The target is PhoP from Williamwhitmania taraxaci, an OmpR-family response regulator of a two-component system. The sequence used here may cover just one of its domains.

Target sequence: MVNLAEIIFKRLTVSKSILVIDDSITNLVLLEAVMEEEGYKTILATGVTEGLKIMRSQMPALVLLDLLMPKNSGIDFLEAIANDKQIKDIPVFVITAAVQEEYQHKVIELGAKEFFTKPIDLKKLITRVKTII

The starting design is a 93-residue minibinder: SERYERHLIEYLRAVYRRLLREIRENLNGEEAEEALRIAQEPMQSDLIDVLRALGQRFGALRSYQEIADEYEEIDRKGPDLTDEEWEELIRRL

Predicted starting complex, target first:
């Protein structure tokens, strides 16, 4: 028989959520599985419009963002976050295949907390996630 | 279709959850790091080829050759699979 203290403890230890934004389903589910193994809940979005909606409604603890999505620039997403006082303080990790220094500079200028290139060093990503949230 | 995509997402979730668990439980050190690197290759490659490579390179992941064959079949006839057939495929993972 489950006692009341156990029920309350489970409710009080609800996992922090991580929003993953990427237009590739395989990327989304890989990162979901990685973060779930570390005890985090994930929310998946395939585009920046959906991502912004989720940020405002669910206030995730962290966003993992694929910068170079075909339909929307990750730069536009970072600008939208920076201009929205409700969500501007949610940390964003940018993940991208683009390695050029000017993209990294721009991304950090726009408020990204960290920048990761593909293929992702998953141990480093997990370490940084645990440090920030 | 929306129904097909929903089922495919759940199937892929089951595959990746199983894969990460089996990497953690059966591989260590450099082997686990290499397997995780290969698992990210669908960002740039065919998932079928990635699953086969995992099964060929690591004895503990040999079942991924069979999962690759299963996914290839899903890719061909997934829109025609019933909800019961999808549930069975996911359950077996």

The site on PhoP is largely helical. It presents the nonpolar residues I25, V29, L30, A33 and V34 alongside T26 and the acidic E32, E36 and E37, and extends to P119 and I120 in a loop and L122 in another helix. At the start, binder helix 1 lies along the target's stretch from I25 to E37, while helix 2 meets the region around P119. Every structure and outcome here is computed rather than measured, with each effect reflecting how a structure prediction model rates the interface.

Each variant makes one or more swaps in the incumbent, the best binder design so far.

## Positions 16, 24 and 33

What happens when the binder takes on smaller side chains with Y16→N + R24→K + E33→D? Predicted binding is reduced, and the starting design stays. On helix 1, N16 still meets the target's V29 and L30, and K24 keeps the salt bridge to target E37 but loses arginine's packing against it. On helix 2, D33 still pairs with target K123. Less buried surface may be the cost, though no single swap can be blamed.

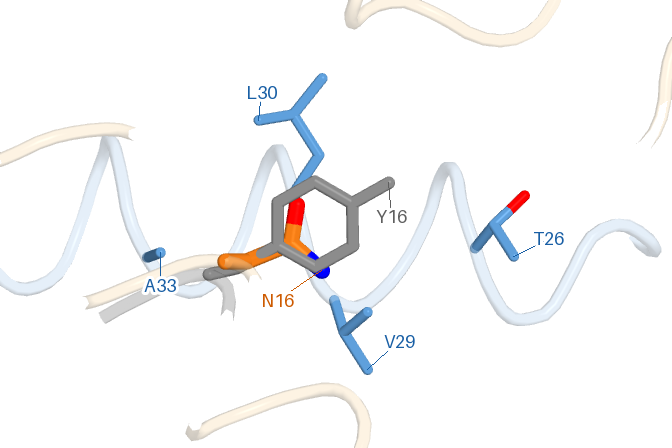
Y16→N near target T26, V29, L30 and A33, with the old side chain in gray, the new one in orange and target residues in blue. Only one of the repeated predictions is pictured each time, with dashes for its possible hydrogen bonds; the discussion ignores those that don't recur across predictions.

## Lysine at 13

Can one positive residue stand in for another on helix 1, as in R13→K? Predicted affinity is lower. Arginine lies against the target's V29 and E32 and forms a salt bridge with E32. Lysine bridges to both E32 and E36 but leaves V29, and among other changes binder I9 loses target I25. Charge alone seems insufficient here, so arginine's reach and shape probably matter too.

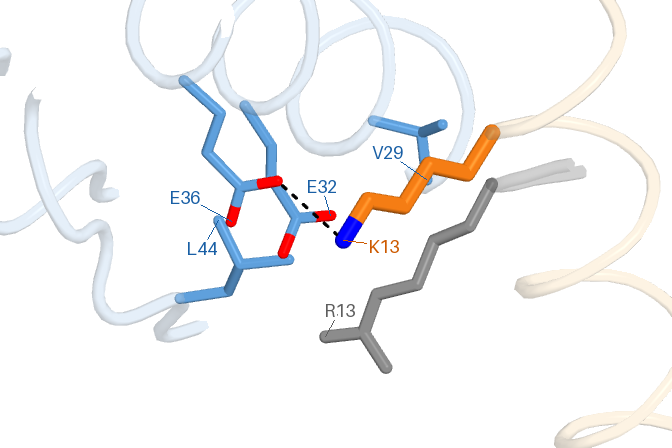
R13→K beside target V29, E32, E36 and L44.

## Positions 5 and 27

Neither residue changed in E5→R + L27→M has a steady hold on the target, so what should we expect? The pair is predicted to strengthen binding, and this variant becomes the incumbent. R5, early in helix 1, just grazes target T46, while the binder's loop residue M27 makes no lasting contact. Binder M43 also loses its contact with target K118. These small changes do not explain the gain.

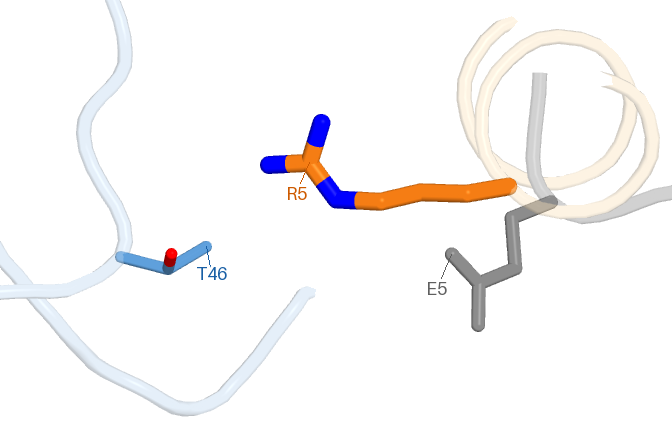
E5→R with target T46.

## Phenylalanine at 24

How does an aromatic ring fare near the end of helix 1, with R24→F? The predicted effect is negative. The incumbent's R24 forms a salt bridge with target E37, whereas phenylalanine finds no steady partner. Binder Q40 gains a contact with target L122, but that apparently does not repay the lost charge pair.

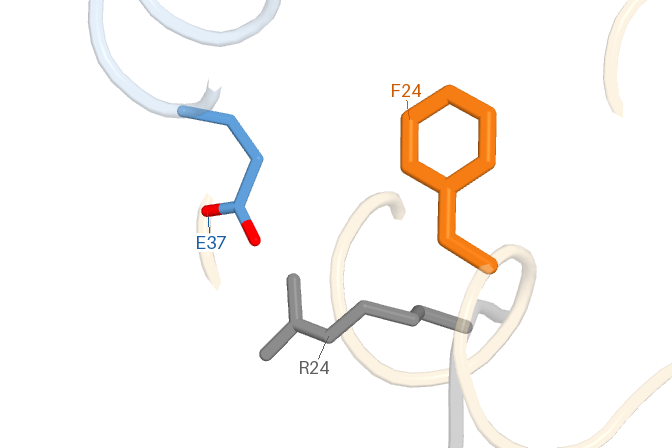
R24→F with target E37.

## Positions 5, 12 and 13

What follows from R5→E + L12→Q + R13→L, all on helix 1? By the model, this variant is far less likely to bind. L13 rests against the target's V29, E32 and A33 but cannot form arginine's salt bridge with E32. Polar Q12 only brushes target I25 and V29, where leucine sat against V29, and E5 gives up the faint contact with target T46. Losses of both charge pairing and nonpolar contact may contribute.

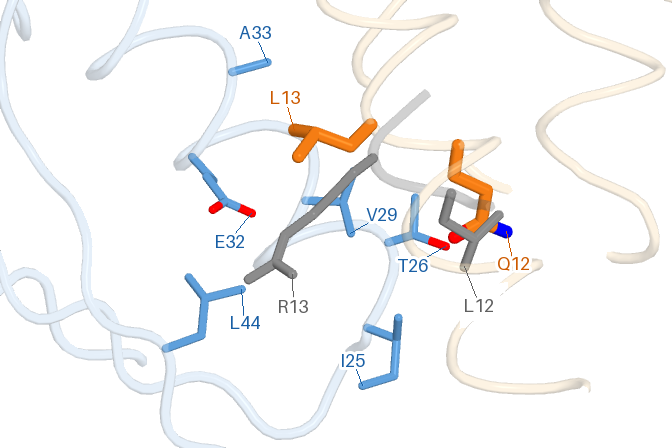
R13→L and L12→Q among target I25, T26, V29, E32, A33 and L44.

## Valine at 70

Does E70→V, over on helix 4, make any difference? Predicted binding is greatly reduced. Neither glutamate nor valine holds a target contact here, yet the binder is modelled in a different pose. Local contacts offer no explanation, although an indirect effect on the binder's own structure or surface is possible.

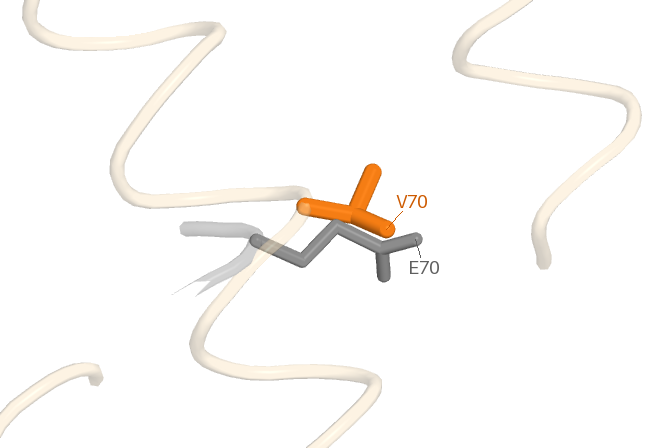
E70→V, with the old binder laid onto the new pose and no target residue close enough to draw.

## Positions 9 and 13

Suppose helix 1 gains two rings through I9→Y + R13→H: which way does the prediction move? The swaps are predicted to weaken binding. Y9 trades isoleucine's contact with target I25 for V29, E32 and L44, including a hydrogen bond to E32. H13 touches target E32 and hydrogen-bonds to E36, but the salt bridge to E32 disappears, as does the one from binder R17 to target E36. The new hydrogen bonds may be poor substitutes for those charge pairs.

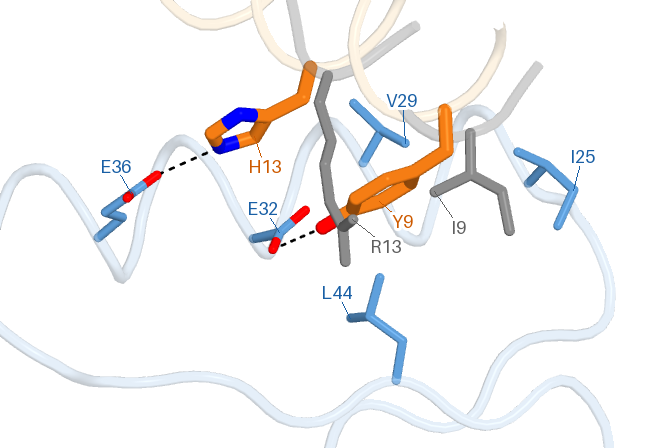
R13→H and I9→Y with target I25, V29, E32, E36 and L44.

## Positions 8 and 20

What if two helix 1 leucines turn polar, in L8→T + L20→E? Predicted affinity is much lower. L20 covers the target's A33 and V34, while E20 instead puts a negative charge near target E37. The pose shifts: binder T8 and R5 reach target I25, and R5 also bonds with target T46 and E50, but binder I9, R13 and Y16 each lose a nonpolar contact. Replacing hydrophobic packing with repulsion at position 20 is a plausible cause, though it is not tested alone.

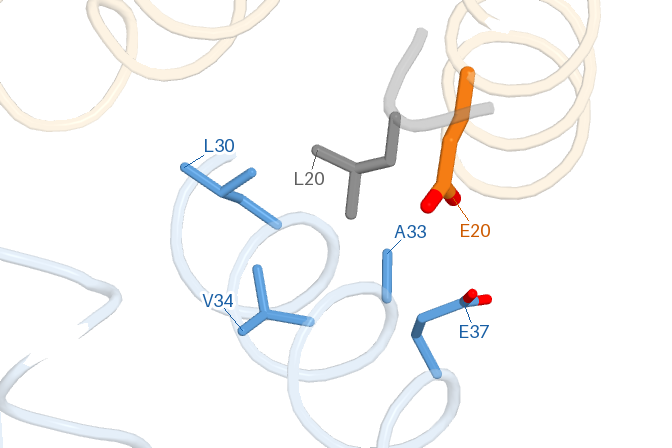
L20→E beside target L30, A33, V34 and E37.

## Positions 9, 36 and 37

How does the design respond to I9→L + L36→Q + R37→K? It is less likely to bind, by the model. On helix 1, L9 only skims the target's I25, V29 and L44, where isoleucine fitted against I25. On helix 2, Q36 loses leucine's contact with target L122, and K37 loses a light touch on target P119. Together these suggest a looser fit along both helices.

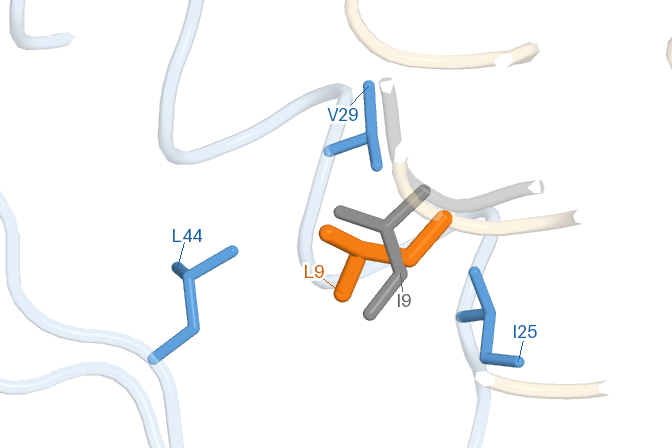
I9→L near target I25, V29 and L44.

## Glutamate at 17

What does reversing a charge on helix 1 with R17→E do? It reduces predicted binding. The salt bridge to target E36 is gone, and glutamate picks up no steady contact in its place. The pose also shifts, with binder R5 replacing I9 against target I25. An acidic side chain is probably ill suited to facing this acidic part of PhoP.

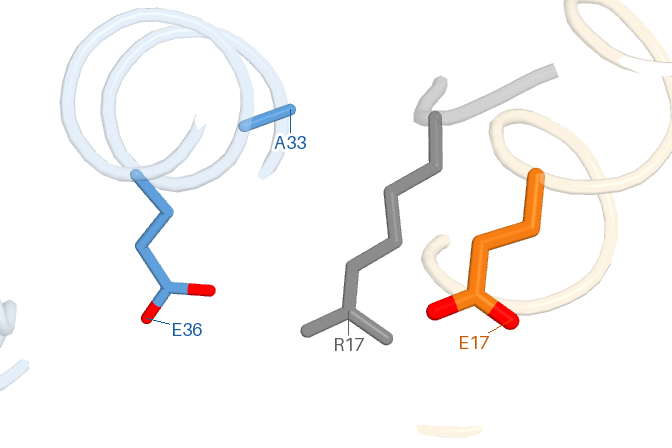
R17→E with target A33 and E36.

## Methionine at 13

Methionine is long and flexible but uncharged, so how does R13→M compare? The predicted effect is strongly negative. The model can no longer place the binder with confidence, so no new contacts can be described. Because this swap comes alone, it shows how much depends on this helix 1 arginine, probably because it both covers target V29 and pairs with target E32. Lysine, which keeps the charge, costs less.

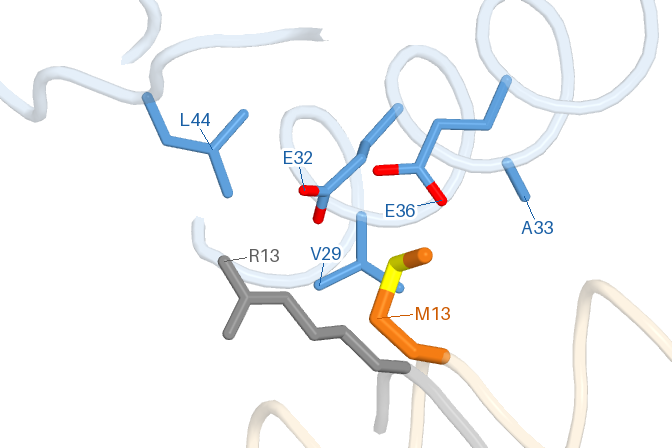
R13→M with target V29, E32, A33, E36 and L44.

## Tyrosine at 24

What about a ring that carries a hydroxyl, in R24→Y? Predicted affinity is lower than the incumbent's. Tyrosine does lie against target E37, which phenylalanine did not, but it cannot supply the salt bridge. Both aromatic swaps point to a preference for positive charge at this end of helix 1.

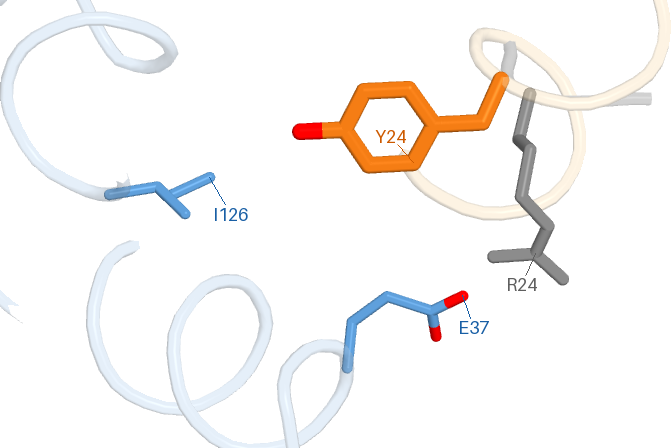
R24→Y beside target E37 and I126.

## Positions 13, 16 and 17

Where does R13→H + Y16→E + R17→K, in the middle of helix 1, leave the design? Predicted binding is sharply reduced, and no reliable pose emerges. In the incumbent, R13 and R17 pair with the target's E32 and E36, while Y16 covers its V29 and L30. Histidine is mostly neutral and glutamate is a poor match for a nonpolar patch, so both are suspects, but their effects cannot be separated from that of K17.

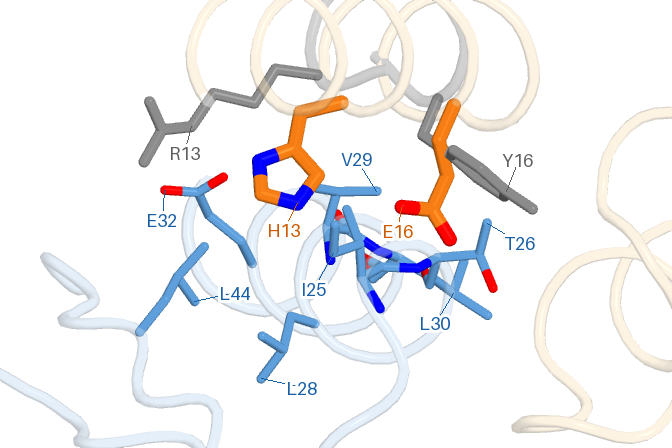
Y16→E and R13→H, with the variant laid onto the earlier design's pose, near target residues including V29, L30 and E32.

## Positions 12, 39 and 47

What comes of spreading swaps over helices 1, 2 and 3, with L12→R + A39→L + L47→M? The combination is predicted to weaken binding greatly. R12 makes only glancing contact with the target's I25, T26 and V29, where leucine rested on V29, and M47 loses leucine's contact with target T26. L39 meets target L30 more fully than alanine did, and binder Q40 gains target L122. The losses may outweigh these gains, or the larger residue at 39 may carry a cost of its own.

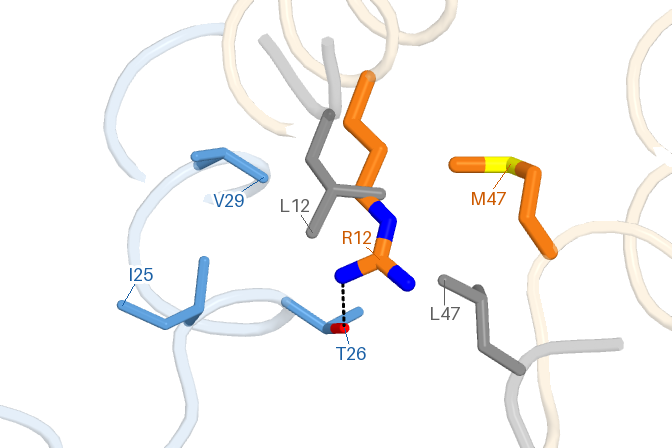
L12→R and L47→M with target I25, T26 and V29.

## Positions 13 and 20

If helix 1 gains one leucine and loses another, through R13→L + L20→N, what is the balance? The variant is far less likely to bind, by the model, and its placement on PhoP is uncertain. L13 lacks the charge that paired with target E32, and N20 puts a polar amide where leucine covered target A33 and V34. Either could hurt, in line with the earlier variants at these positions.

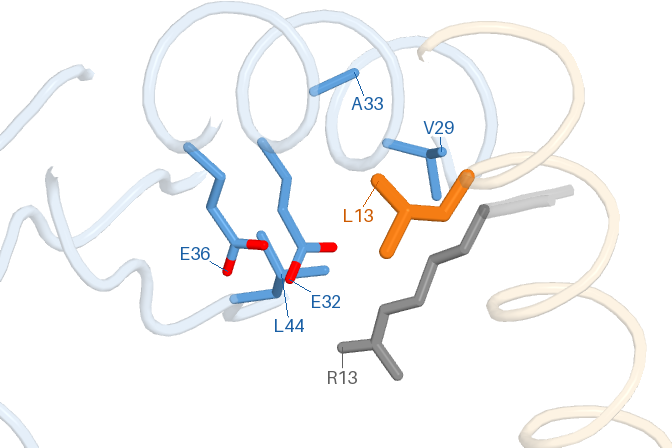
R13→L with target V29, E32, A33, E36 and L44.

## Positions 12, 17 and 39

All the incoming residues in L12→A + R17→L + A39→L are nonpolar, so how does this set fare? Predicted affinity falls a long way, and the model offers no trustworthy pose. Judging from the incumbent, A12 shortens a side chain that meets target V29, L17 removes the partner of target E36, and L39 adds bulk near target L30. Both variants containing L39 fare very poorly, but neither isolates it.

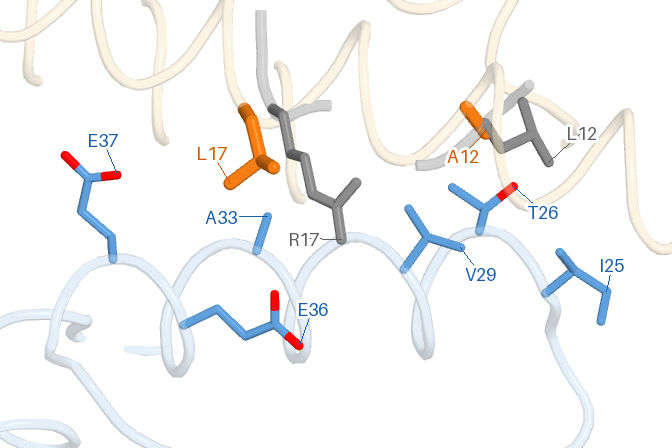
R17→L and L12→A among target I25, T26, V29, A33, E36 and E37.

## Positions 22, 47 and 89

What is the result of E22→L + L47→P + L89→I, which includes a proline in helix 3? Predicted binding is improved, and all three swaps pass into the new incumbent. P47 sits against target T26, as leucine did. Positions 22 on helix 1 and 89 on helix 5 have no stable target contact before or after. Proline might stiffen the local backbone usefully, but the contacts do not reveal the source of the gain.

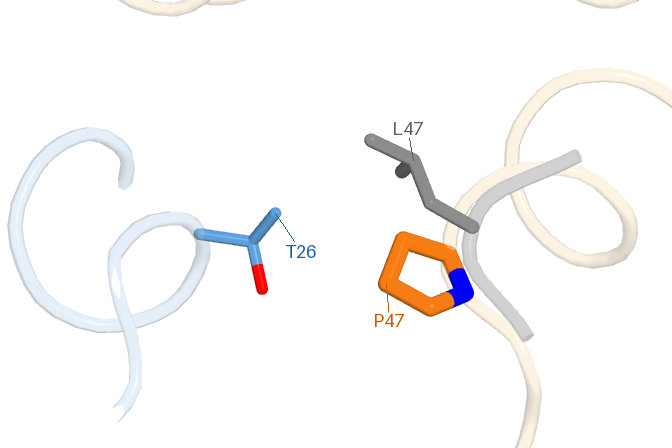
L47→P beside target T26.

## Glycine at 44

Does removing a side chain from a binder loop, with Q44→G, change anything? Predicted affinity is higher, and the swap is kept. Neither glutamine nor glycine engages the target steadily, so direct contact does not account for it. Glycine allows backbone angles that other residues disfavor, which may let the loop settle more comfortably.

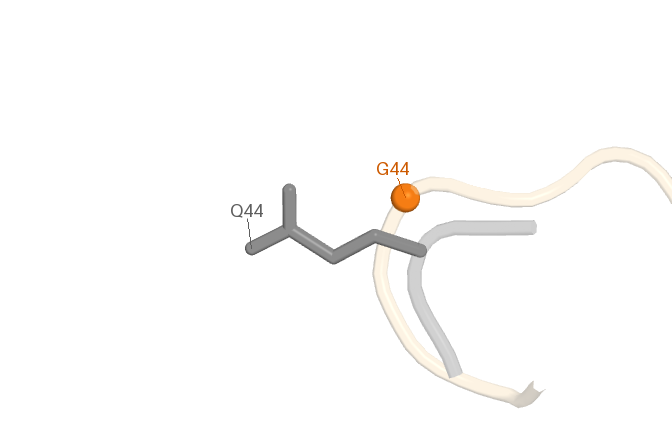
Q44→G, with no target residue near enough to be drawn.

## What PhoP wants from a binder

The best design overall carries E5→R + E22→L + L27→M + Q44→G + L47→P + L89→I, and by the model it is far more likely to bind than the starting design. Its interface is predicted with confidence.

Final sequence: SERYRRHLIEYLRAVYRRLLRLIRENMNGEEAEEALRIAQEPMGSDPIDVLRALGQRFGALRSYQEIADEYEEIDRKGPDLTDEEWEEIIRRL

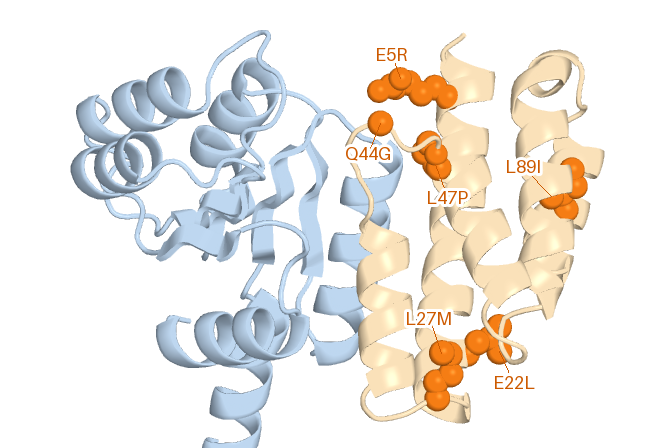
The whole final complex, with the target in pale blue, the binder in pale orange and the side chains that differ from the start as orange spheres.

The predictions favor a helix 1 that answers the target's row of glutamates with arginines: binder R13 with target E32, R17 with E36, and R24 with E37. Single swaps support each of these, and at position 13 even lysine falls short. Beside them, the predictions favor sizeable hydrophobic side chains, with binder I9 and L12 on target I25, Y16 over T26, V29 and L30, and L20 over A33 and V34. The evidence for these is less direct, since they are changed only in combinations.

On helix 2, binder L36 meets target L122, R37 lies against P119, and Q40, which is never swapped, hydrogen-bonds to the backbone of I120. From helix 3, binder P47 rests on target T26.

The predicted gains come from swaps at the rim of the interface or away from it, although E70→V shows that such positions are not automatically safe. Overall, the predictions favor keeping the central contacts intact, and avoiding neutral or acidic replacements for the three arginines as well as polar or charged residues in place of the hydrophobic ones.